The target is a DUF4406 domain-containing protein from an unclassified Flavobacterium, possibly one domain of it: MPSKVYIIGSTNDAMSLHTQQRFLKAQKQLELLNLKVFNPLNSFLLYRESKEKAVRCNLHGLLDSNAVYVLKDAMTSGMKDQAELILAMKMNLLIMHEF

The starting antibody Fv, with heavy (HC) and light (LC) chains each numbered sequentially: VH: EVQLVESGGGLVQPGGSLRLSCAASGFTFSSYNMSWVRQAPGKGLEWVSVIYYFGDTYYADSVKGRFTISRHNSKNTLYLQMNSLRAEDTAVYYCARLDGSPIVWGQGTTVTVSS VL: DIVMTQSPSFLSASVGDRVTITCRASQGVNKYRLAWYQQKPGKAPKLLIYAADELQSGVPSRFSGSGSGTEFTLTISSLQPEDFATYYCQQEGSGSTLTFGQGTKLEIK

This is the structural model for those sequences.
């Protein structure tokens, strides 16, 4: 059964090239392992004019996931990533860390 | 007004190649992801490919290794290079901006792959 | 790998009828990445509904959407002559992949 993986990492500068490339690199690595990936930055691309809809889309994506992949920058991004990690632990999701 | 206009369709033999173009206007082309979607005669819509504004690309499994999406930002133009064409690639090909608001589709260009 | 299945595949109805079209996904889909399109012959698809239930600007209020998880519906409350077309549901899955339903052709009875 394929797993659905939500990427946890800083979205403070979601549209920057650096941020997009970091999440996309992680996504491509997970896809090589035949995992389905929810990339939360795609929600900000889809809903460029509604941050609320992008955030709601991301929460829905987290709730549908079986695992999370935690980027190194998640420790520097503040309370959003910590909240997502706490939710993942409460949901008993598999927690994977970028290394 | 946001507009997308496709061109380059035509009749080609199996195994042949064709390059589609999509001219974009009315928005900052270099800031948006761009997609190709196709529709075989009498059939539904099938996503083909996307290119991100930073150049990264994704493809449907049915076209991987044969089709190449690209963009030329200073010309406001999206391209689809189609190689090793097969009969099942026969379709109307739409250029689309499916990222942001508004969502915009071109009028389509027809590709026919036949002996 | 998600399959989107619409029902019915075709529907014959009269002006003024209430019409409901259903889209079922083989796996749960994110409602915020679910859209409905209208397509008339020889024309590009036109967005009607996004985020499963949000009406696109300029679309008549007789169109509405609902659903979550694996089942979504498009409703036309009182069918008009210009509504005879083919309708598609569409979702954006993991990564950048898109999937469309096979379509529902709505014809004049």
């Amino acid at each position: 059964m394929p797993s659905k993986v939500y990427i946890i990492g800083s979205t403070n500068d979601a549209m920057s090239l650096h941020t997009q490339q970091r999440f996309l690199k992680a996504q491509k690595q997970l896809e090589l392992l035949n995992l389905k990936v929810f990339n939360p930055l795609n929600s900000f691309l889809l809903y460029r004019e509604s941050k609320e809809k992008a955030v709601r889309c991301n929460l829905h994506g987290l709730l549908d996931s079986n695992a999370v992949y935690v980027l190194k920058d998640a420790m520097t991004s503040g309370m959003k990533d910590q909240a997502e990690l706490i939710l993942a632990m409460k949901m008993n999701l598999l927690i994977m860390h970028e290394f | 007004e946001v507009q997308l206009v496709e061109s380059g369709g035509g009749l080609v033999q199996p195994g042949g190649s064709l390059r589609l173009s999509c001219a974009a206007s009315g928005f900052t082309f270099s800031s948006y992801n761009m997609s190709w979607v196709r529709q075989a005669p009498g059939k539904g819509l099938e996503w083909v490919s996307v290119i991100y504004y930073f150049g990264d690309t994704y493809y449907a499994d049915s076209v991987k290794g044969r089709f190449t999406i690209s963009r030329h930002n200073s010309k406001n133009t999206l391209y689809l290079q189609m190689n090793s064409l097969r009969a099942e690639d026969t379709a109307v090909y739409y250029c689309a901006r499916l990222d942001g608001s508004p969502i915009v589709w071109g009028q389509g260009t027809t590709v026919t792959v036949s002996s | 790998d998600i399959v989107m299945t619409q029902s019915p595949s075709f529907l014959s109805a009269s002006v003024g009828d209430r019409v409901t079209i259903t889209c079922r996904a083989s796996q749960g889909v994110n409602k915020y990445r679910l859209a409905w399109y209208q397509q008339k012959p020889g024309k590009a698809p036109k967005l009607l509904i996004y985020a499963a239930d949000e009406l696109q600007s300029g679309v008549p209020s007789r169109f509405s959407g609902s659903g979550s998880g694996t089942e979504f519906t498009l409703t036309i409350s009182s069918l008009q002559p210009e509504d005879f077309a083919t309708y598609y549901c569409q979702q954006e899955g993991s990564g950048s992949t898109l999937t469309f339903g096979q379509g529902t052709k709505l014809e004049i009875k």

All structures and binding changes here are computed predictions, not measurements.

## Trial 1

Problem: HC Asp99 salt-bridges target Arg48 and touches Leu45. LC Asn30 hydrogen-bonds to target Cys57's backbone and rests against His60. Tell me if HC p.Asp99Leu with LC p.Asn30Asp compromises binding.

Solution: Yes, predicted binding is badly compromised, with no reliable pose. Leucine cannot pair with arginine, and aspartate lacks asparagine's hydrogen-bond donor; either could matter.

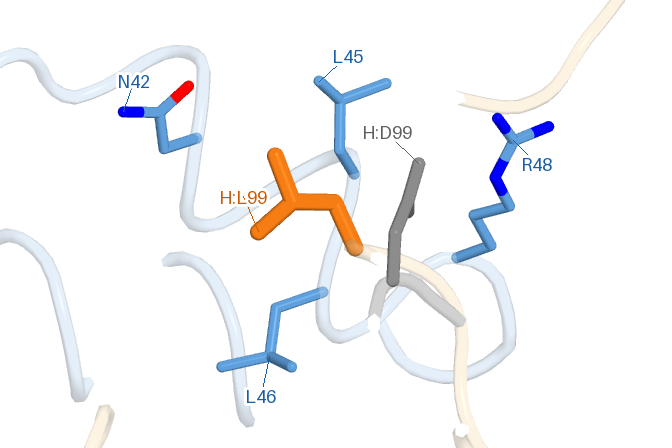
HC p.Asp99Leu near target Leu45 and Arg48, with the old side chain gray, the new orange and the target blue. Here and below, any dashes link polar atoms that lie close in one sampled model; the text follows the consensus of the predictions, so the two can differ.

## Trial 2

Problem: HC Ser31 hydrogen-bonds through its backbone to target Arg48. What consequence does HC p.Ser31Phe, together with LC p.Asn30Thr beside target Cys57, have for binding?

Solution: Predicted binding becomes much weaker, and the pose is uncertain. Phenylalanine may crowd the site, or threonine may fall short of Cys57.

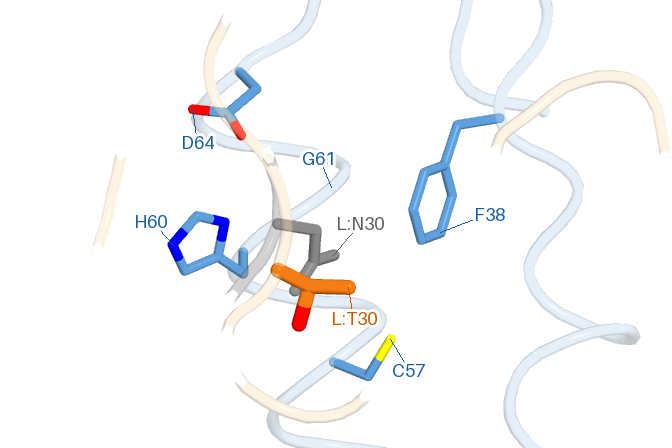
LC p.Asn30Thr overlaid on the baseline pose, near target Cys57 and His60.

## Trial 3

Problem: HC Tyr53 bonds to target Met15's backbone and touches Gln20. HC Tyr58 lies against target Leu24 and Lys28, hydrogen-bonding to Gln27 and Glu31. HC Leu98 grazes target Leu46. Characterise the effect of HC p.Tyr53Leu, p.Tyr58Gln and p.Leu98Gln.

Solution: Unfavourable: modelled binding suffers. HC Leu53 keeps only target Gln20, HC Gln58 only target Glu31, and HC Gln98 has no stable contact. The smaller replacements probably lack tyrosine's reach and packing surface.

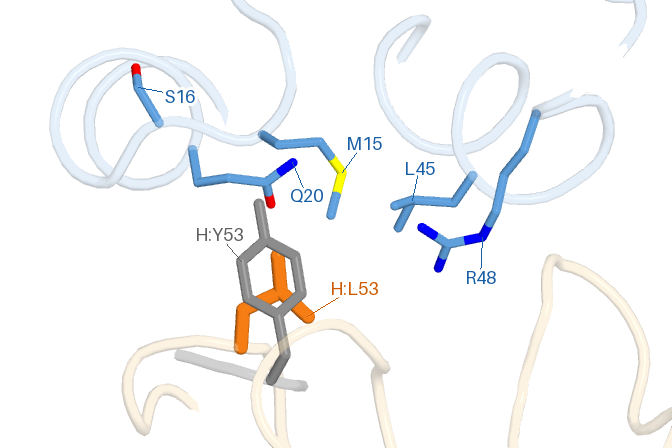
HC p.Tyr53Leu near target Met15 and Gln20.

## Trial 4

Problem: LC Tyr32 lies against target Arg56, Cys57 and His60, its backbone bonded to Tyr47. LC Gly28 brushes target Lys4, and LC Glu54 salt-bridges target Lys53. Do LC p.Gly28Leu, p.Tyr32Leu and p.Glu54Asp leave affinity intact?

Solution: No, predicted affinity drops sharply, leaving no dependable pose. Branched leucine may fit poorly against the target helix, or the shorter acid may miss Lys53.

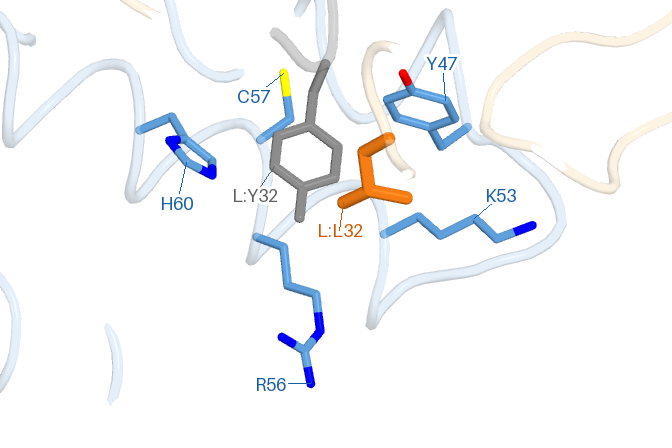
LC p.Tyr32Leu near target Arg56, Cys57 and His60.

## Trial 5

Problem: HC Ser31 meets target Arg48, LC Gly28 skims target Lys4, and LC Tyr32 covers target Cys57. So, HC p.Ser31Tyr with LC p.Gly28Val and p.Tyr32Leu: good idea or bad idea for binding?

Solution: Bad idea, by prediction; binding drops steeply and the pose is unresolved. Trial 4 also replaced LC Gly28 and Tyr32, making both suspects without isolating either.

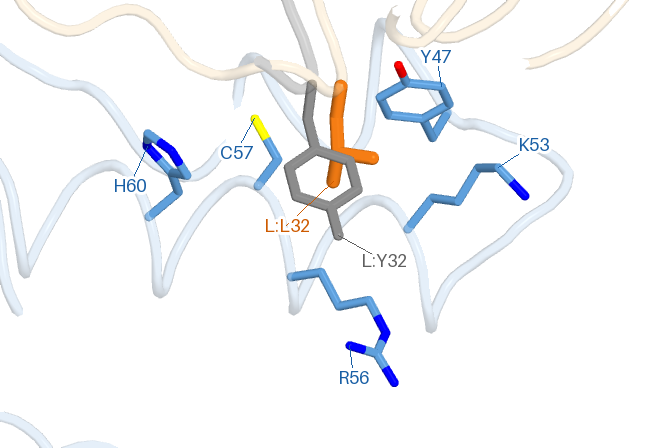
LC p.Tyr32Leu overlaid on the baseline pose, near target Tyr47, Cys57 and His60.

## Trial 6

Problem: LC Asn30 and Tyr32, in the first light-chain loop, both contact target Cys57 and His60. Would swapping the baseline for the LC p.Asn30Tyr and p.Tyr32Trp variant improve our hit?

Solution: No, a large predicted setback, without a trustworthy pose. Larger rings may overfill the space beside this helix.

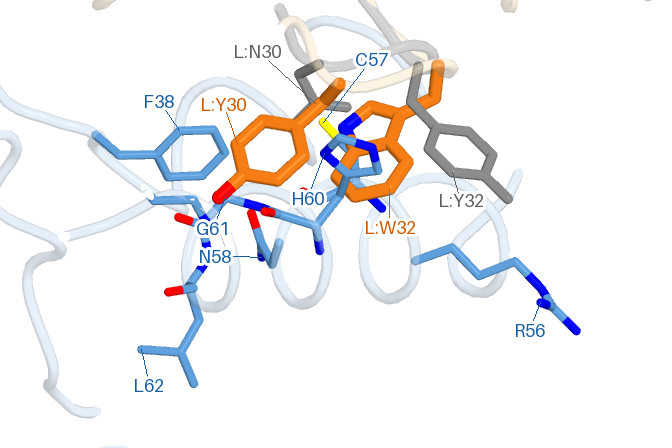
LC p.Asn30Tyr and p.Tyr32Trp overlaid on the baseline pose, near target Arg56, Cys57 and His60.

## Trial 7

Problem: HC Tyr58 spans the target helix from Leu24 to Glu31, and HC Gly100 bonds backbone to backbone with target Leu45. Tell me if HC p.Tyr58Leu with p.Gly100Leu compromises binding.

Solution: Yes, computed binding is compromised, and the pose is doubtful. Leucine cannot make tyrosine's hydrogen bonds, and the close backbone approach may depend on glycine.

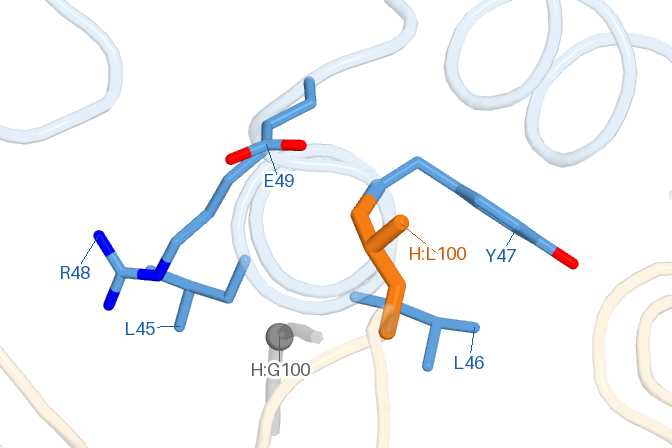
HC p.Gly100Leu near target Leu45 and Leu46.

## Trial 8

Problem: HC Tyr52 hydrogen-bonds to target Asn42 and leans on Leu45, while LC Val29 just reaches target His60. What consequence do HC p.Tyr52Leu and LC p.Val29His have for binding?

Solution: Binding is predicted to become far weaker, with no settled pose. Losing the tyrosine's ring and hydroxyl may hurt, or histidine may distort the light-chain loop.

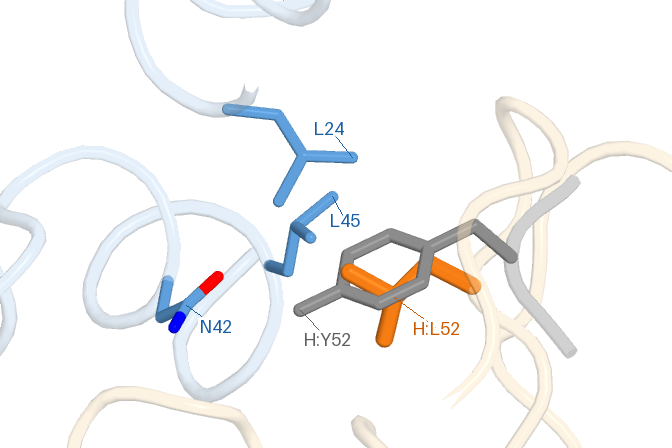
HC p.Tyr52Leu overlaid on the baseline pose, near target Asn42 and Leu45.

## Trial 9

Problem: HC Asp99 pairs with target Arg48, and LC Tyr32 rests on target Arg56, Cys57 and His60. Characterise the effect of HC p.Asp99Glu with LC p.Tyr32Met.

Solution: Favourable: predicted binding improves, and both mutations enter the baseline. HC Glu99 keeps the salt bridge and also reaches target Leu46. LC Met32 retains the old contacts and adds packing against target Tyr47 and Lys53. A longer acid and a flexible, unbranched side chain plausibly fit better, though their contributions cannot be separated.

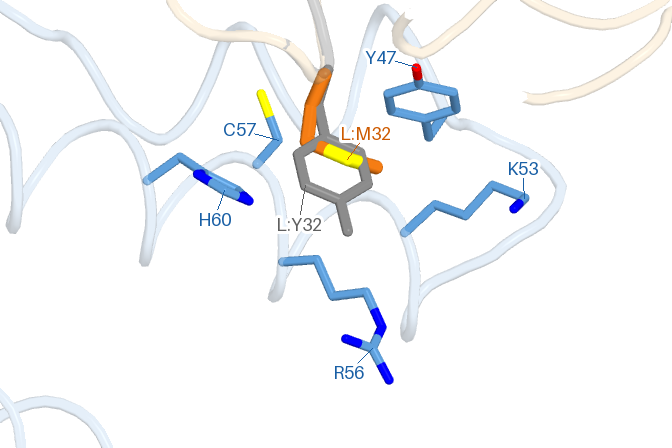
LC p.Tyr32Met near target Tyr47, Lys53 and Cys57.

## Trial 10

Problem: LC Arg33 touches target Phe38 and Cys57 and hydrogen-bonds to Ser43. Framework residue LC Tyr50 sits against target Tyr47 and Lys53. Do LC p.Arg33Leu and p.Tyr50Thr leave affinity intact?

Solution: Yes, predicted affinity is about the same, and the baseline stays. LC Leu33 keeps only target Cys57, and LC Thr50 makes no lasting contact. The contacts do not explain why these losses cost so little.

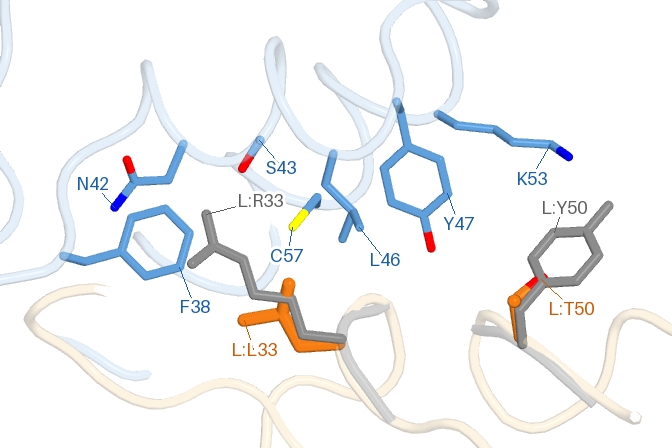
LC p.Arg33Leu and p.Tyr50Thr near target Phe38, Tyr47 and Cys57.

## Trial 11

Problem: HC Tyr58 now only grazes target Leu24 and Lys28. HC Gly100 bonds to target Leu46's backbone, and LC Ser94 to target Val37's. HC p.Tyr58Trp and p.Gly100Lys with LC p.Ser94Leu: good idea or bad idea?

Solution: Bad idea, by prediction; binding drops. HC Trp58 makes only glancing contact. HC Lys100 keeps its backbone bond and salt-bridges target Glu49, but HC Ser101 loses its bond to that residue. LC Leu94 trades its hydrogen bond for packing on target Lys36, Val37 and Phe38. The gains may not repay the lost bonds.

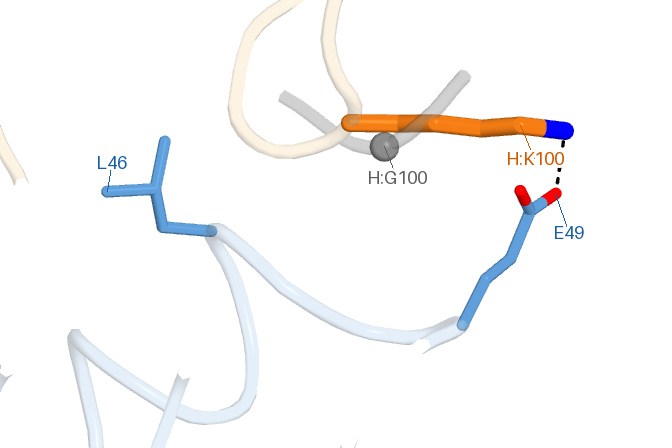
HC p.Gly100Lys near target Leu46 and Glu49.

## Trial 12

Problem: HC Thr57 has no consistent target contact, and LC Gly95 skims target Gln27, Val37 and Asn42. Would swapping the baseline for the HC p.Thr57Tyr and LC p.Gly95Ser variant improve our hit?

Solution: Yes, a predicted improvement, and both mutations carry forward. LC Ser95 hydrogen-bonds to target Gln27 and Glu31, suggesting that a small hydroxyl suits this polar patch. HC Tyr57 stays off the target but may act indirectly, since HC Tyr58 regains its bond to target Glu31.

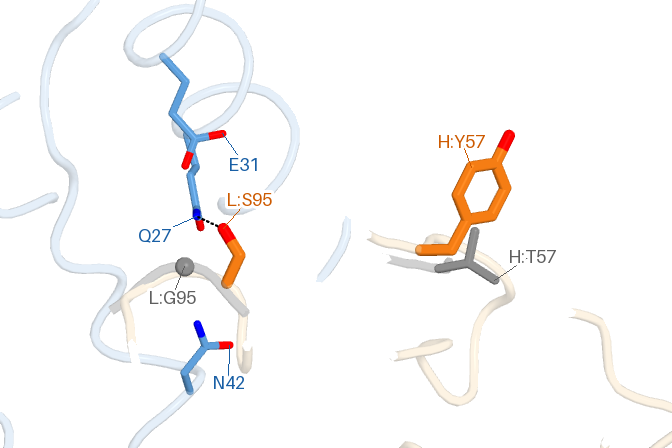
HC p.Thr57Tyr and LC p.Gly95Ser with target Gln27, Glu31 and Asn42.

## Trial 13

Problem: HC Ser101's backbone bonds to target Glu49. HC Tyr52 lightly touches target Asn42, and LC Ala51 target Tyr47. Tell me if HC p.Tyr52His and p.Ser101Ile with LC p.Ala51Asn compromise binding.

Solution: Yes, severely in the prediction, which yields no convincing pose. Hydrophobic isoleucine may be a poor neighbour for Glu49, although HC Tyr52 was also replaced in trial 8.

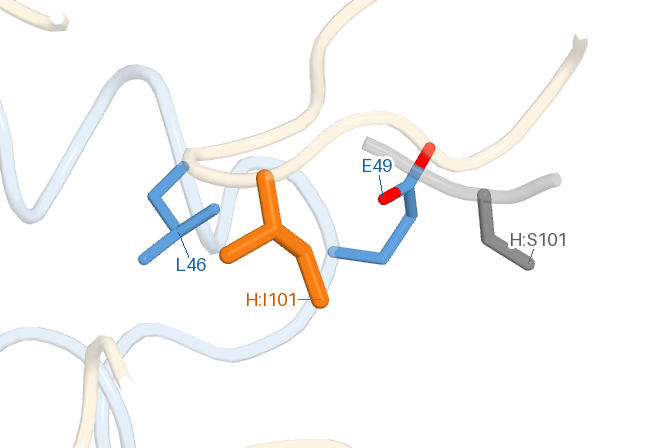
HC p.Ser101Ile overlaid on the baseline pose, near target Leu46 and Glu49.

## Trial 14

Problem: HC Gly100 bonds to target Leu46, LC Glu54 pairs with target Lys53, and LC Ser95 bonds to target Gln27 and Glu31. What consequence do HC p.Gly100Leu, LC p.Glu54Leu and LC p.Ser95Tyr have for binding?

Solution: Modelled binding becomes much weaker, and the pose is unreliable. The salt bridge can no longer form, and bulky residues at two small positions may clash.

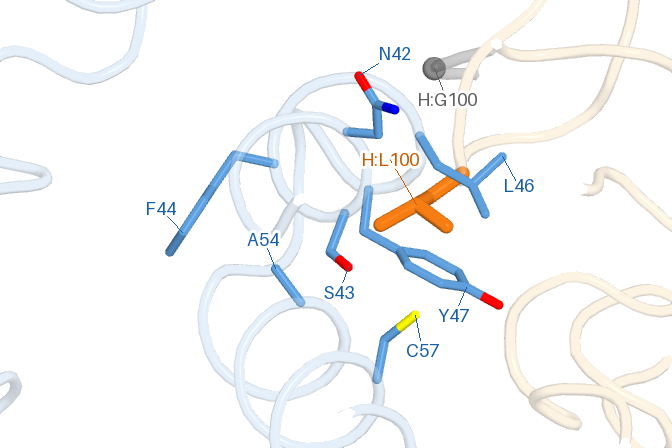
HC p.Gly100Leu overlaid on the baseline pose, near target Leu46 and Tyr47.

## Trial 15

Problem: HC Ser101 bonds to target Glu49, LC Tyr50 lies on target Tyr47 and Lys53, and LC Ser94 bonds to target Val37. Characterise the effect of HC p.Ser101Lys with LC p.Tyr50Arg and p.Ser94Asp.

Solution: Favourable: computed binding improves, and all three join the baseline. HC Lys101 rests against target Glu49. LC Arg50 salt-bridges that glutamate, bonds to target Leu46's backbone and still touches Tyr47. LC Asp94 salt-bridges target Lys4, touches Phe38 and bonds through its backbone to Asn42. Complementary charges probably explain the joint gain.

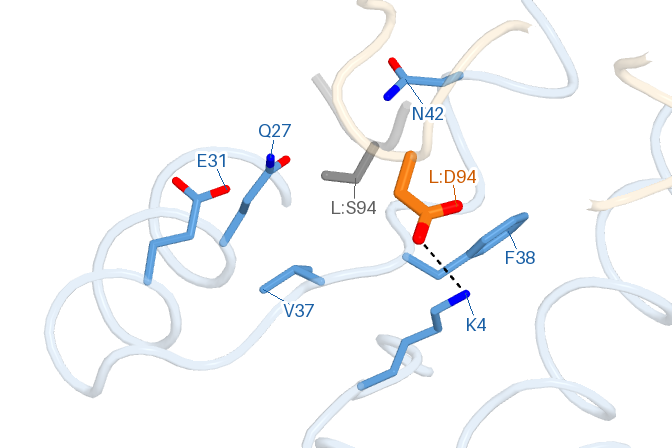
LC p.Ser94Asp near target Lys4, Phe38 and Asn42.

## Trial 16

Problem: HC Ser31 and Tyr32 both contact target Arg48, while LC Arg33 meets target Phe38, Ser43 and Cys57. Do HC p.Ser31Gln and p.Tyr32Ala with LC p.Arg33Tyr leave affinity intact?

Solution: No, predicted affinity plunges, with no clear pose. Alanine removes the ring beside Arg48, and a rigid tyrosine may not fit at LC 33, where leucine was tolerated.

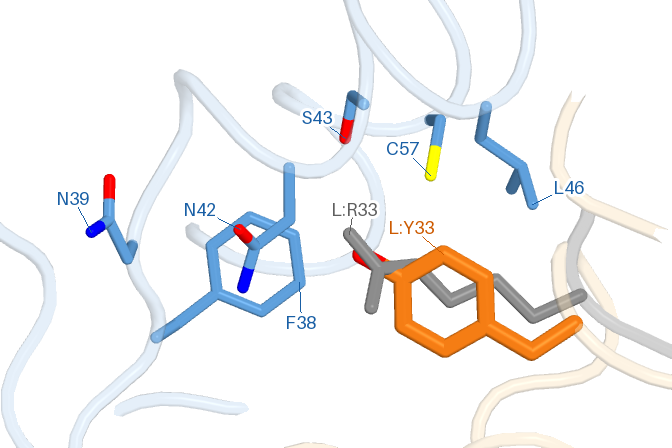
LC p.Arg33Tyr near target Phe38, Ser43 and Cys57.

## What the target wants

The best design comes from trial 15 and is predicted to bind far better than the start, with a confidently modelled interface. It carries HC p.Thr57Tyr, p.Asp99Glu and p.Ser101Lys, and LC p.Tyr32Met, p.Tyr50Arg, p.Ser94Asp and p.Gly95Ser.

Final sequence: VH: EVQLVESGGGLVQPGGSLRLSCAASGFTFSSYNMSWVRQAPGKGLEWVSVIYYFGDYYYADSVKGRFTISRHNSKNTLYLQMNSLRAEDTAVYYCARLEGKPIVWGQGTTVTVSS VL: DIVMTQSPSFLSASVGDRVTITCRASQGVNKMRLAWYQQKPGKAPKLLIRAADELQSGVPSRFSGSGSGTEFTLTISSLQPEDFATYYCQQEGDSSTLTFGQGTKLEIK

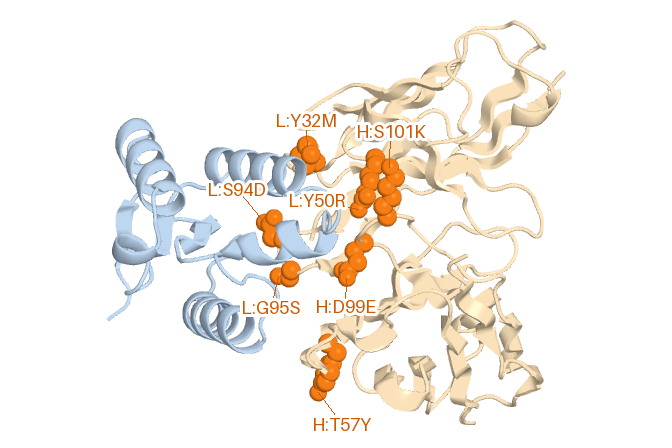
The final complex, with the target pale blue, the binder pale orange and mutated side chains as orange spheres.

The predictions favour matched charges: acids at HC 99, HC 56, LC 54 and LC 94 for target Arg48, Lys28, Lys53 and Lys4 respectively, and bases at LC 50 and HC 101 beside target Glu49. Against the target helix bearing Cys57 and His60, they favour flexible methionine at LC 32 and asparagine's amide at LC 30. They also favour keeping the aromatics at HC 32, for target Arg48, and HC 52 to 54, for target Leu45, Met15, Leu17 and Gln20.

Because mutations were always combined, the cautions are tentative. The predictions argue against enlarging HC Ser31, HC Gly100 or LC Gly28, replacing LC Asn30, HC Tyr52 or HC Tyr58, putting leucine or tryptophan at LC 32, and trading salt-bridging acids for hydrophobic side chains.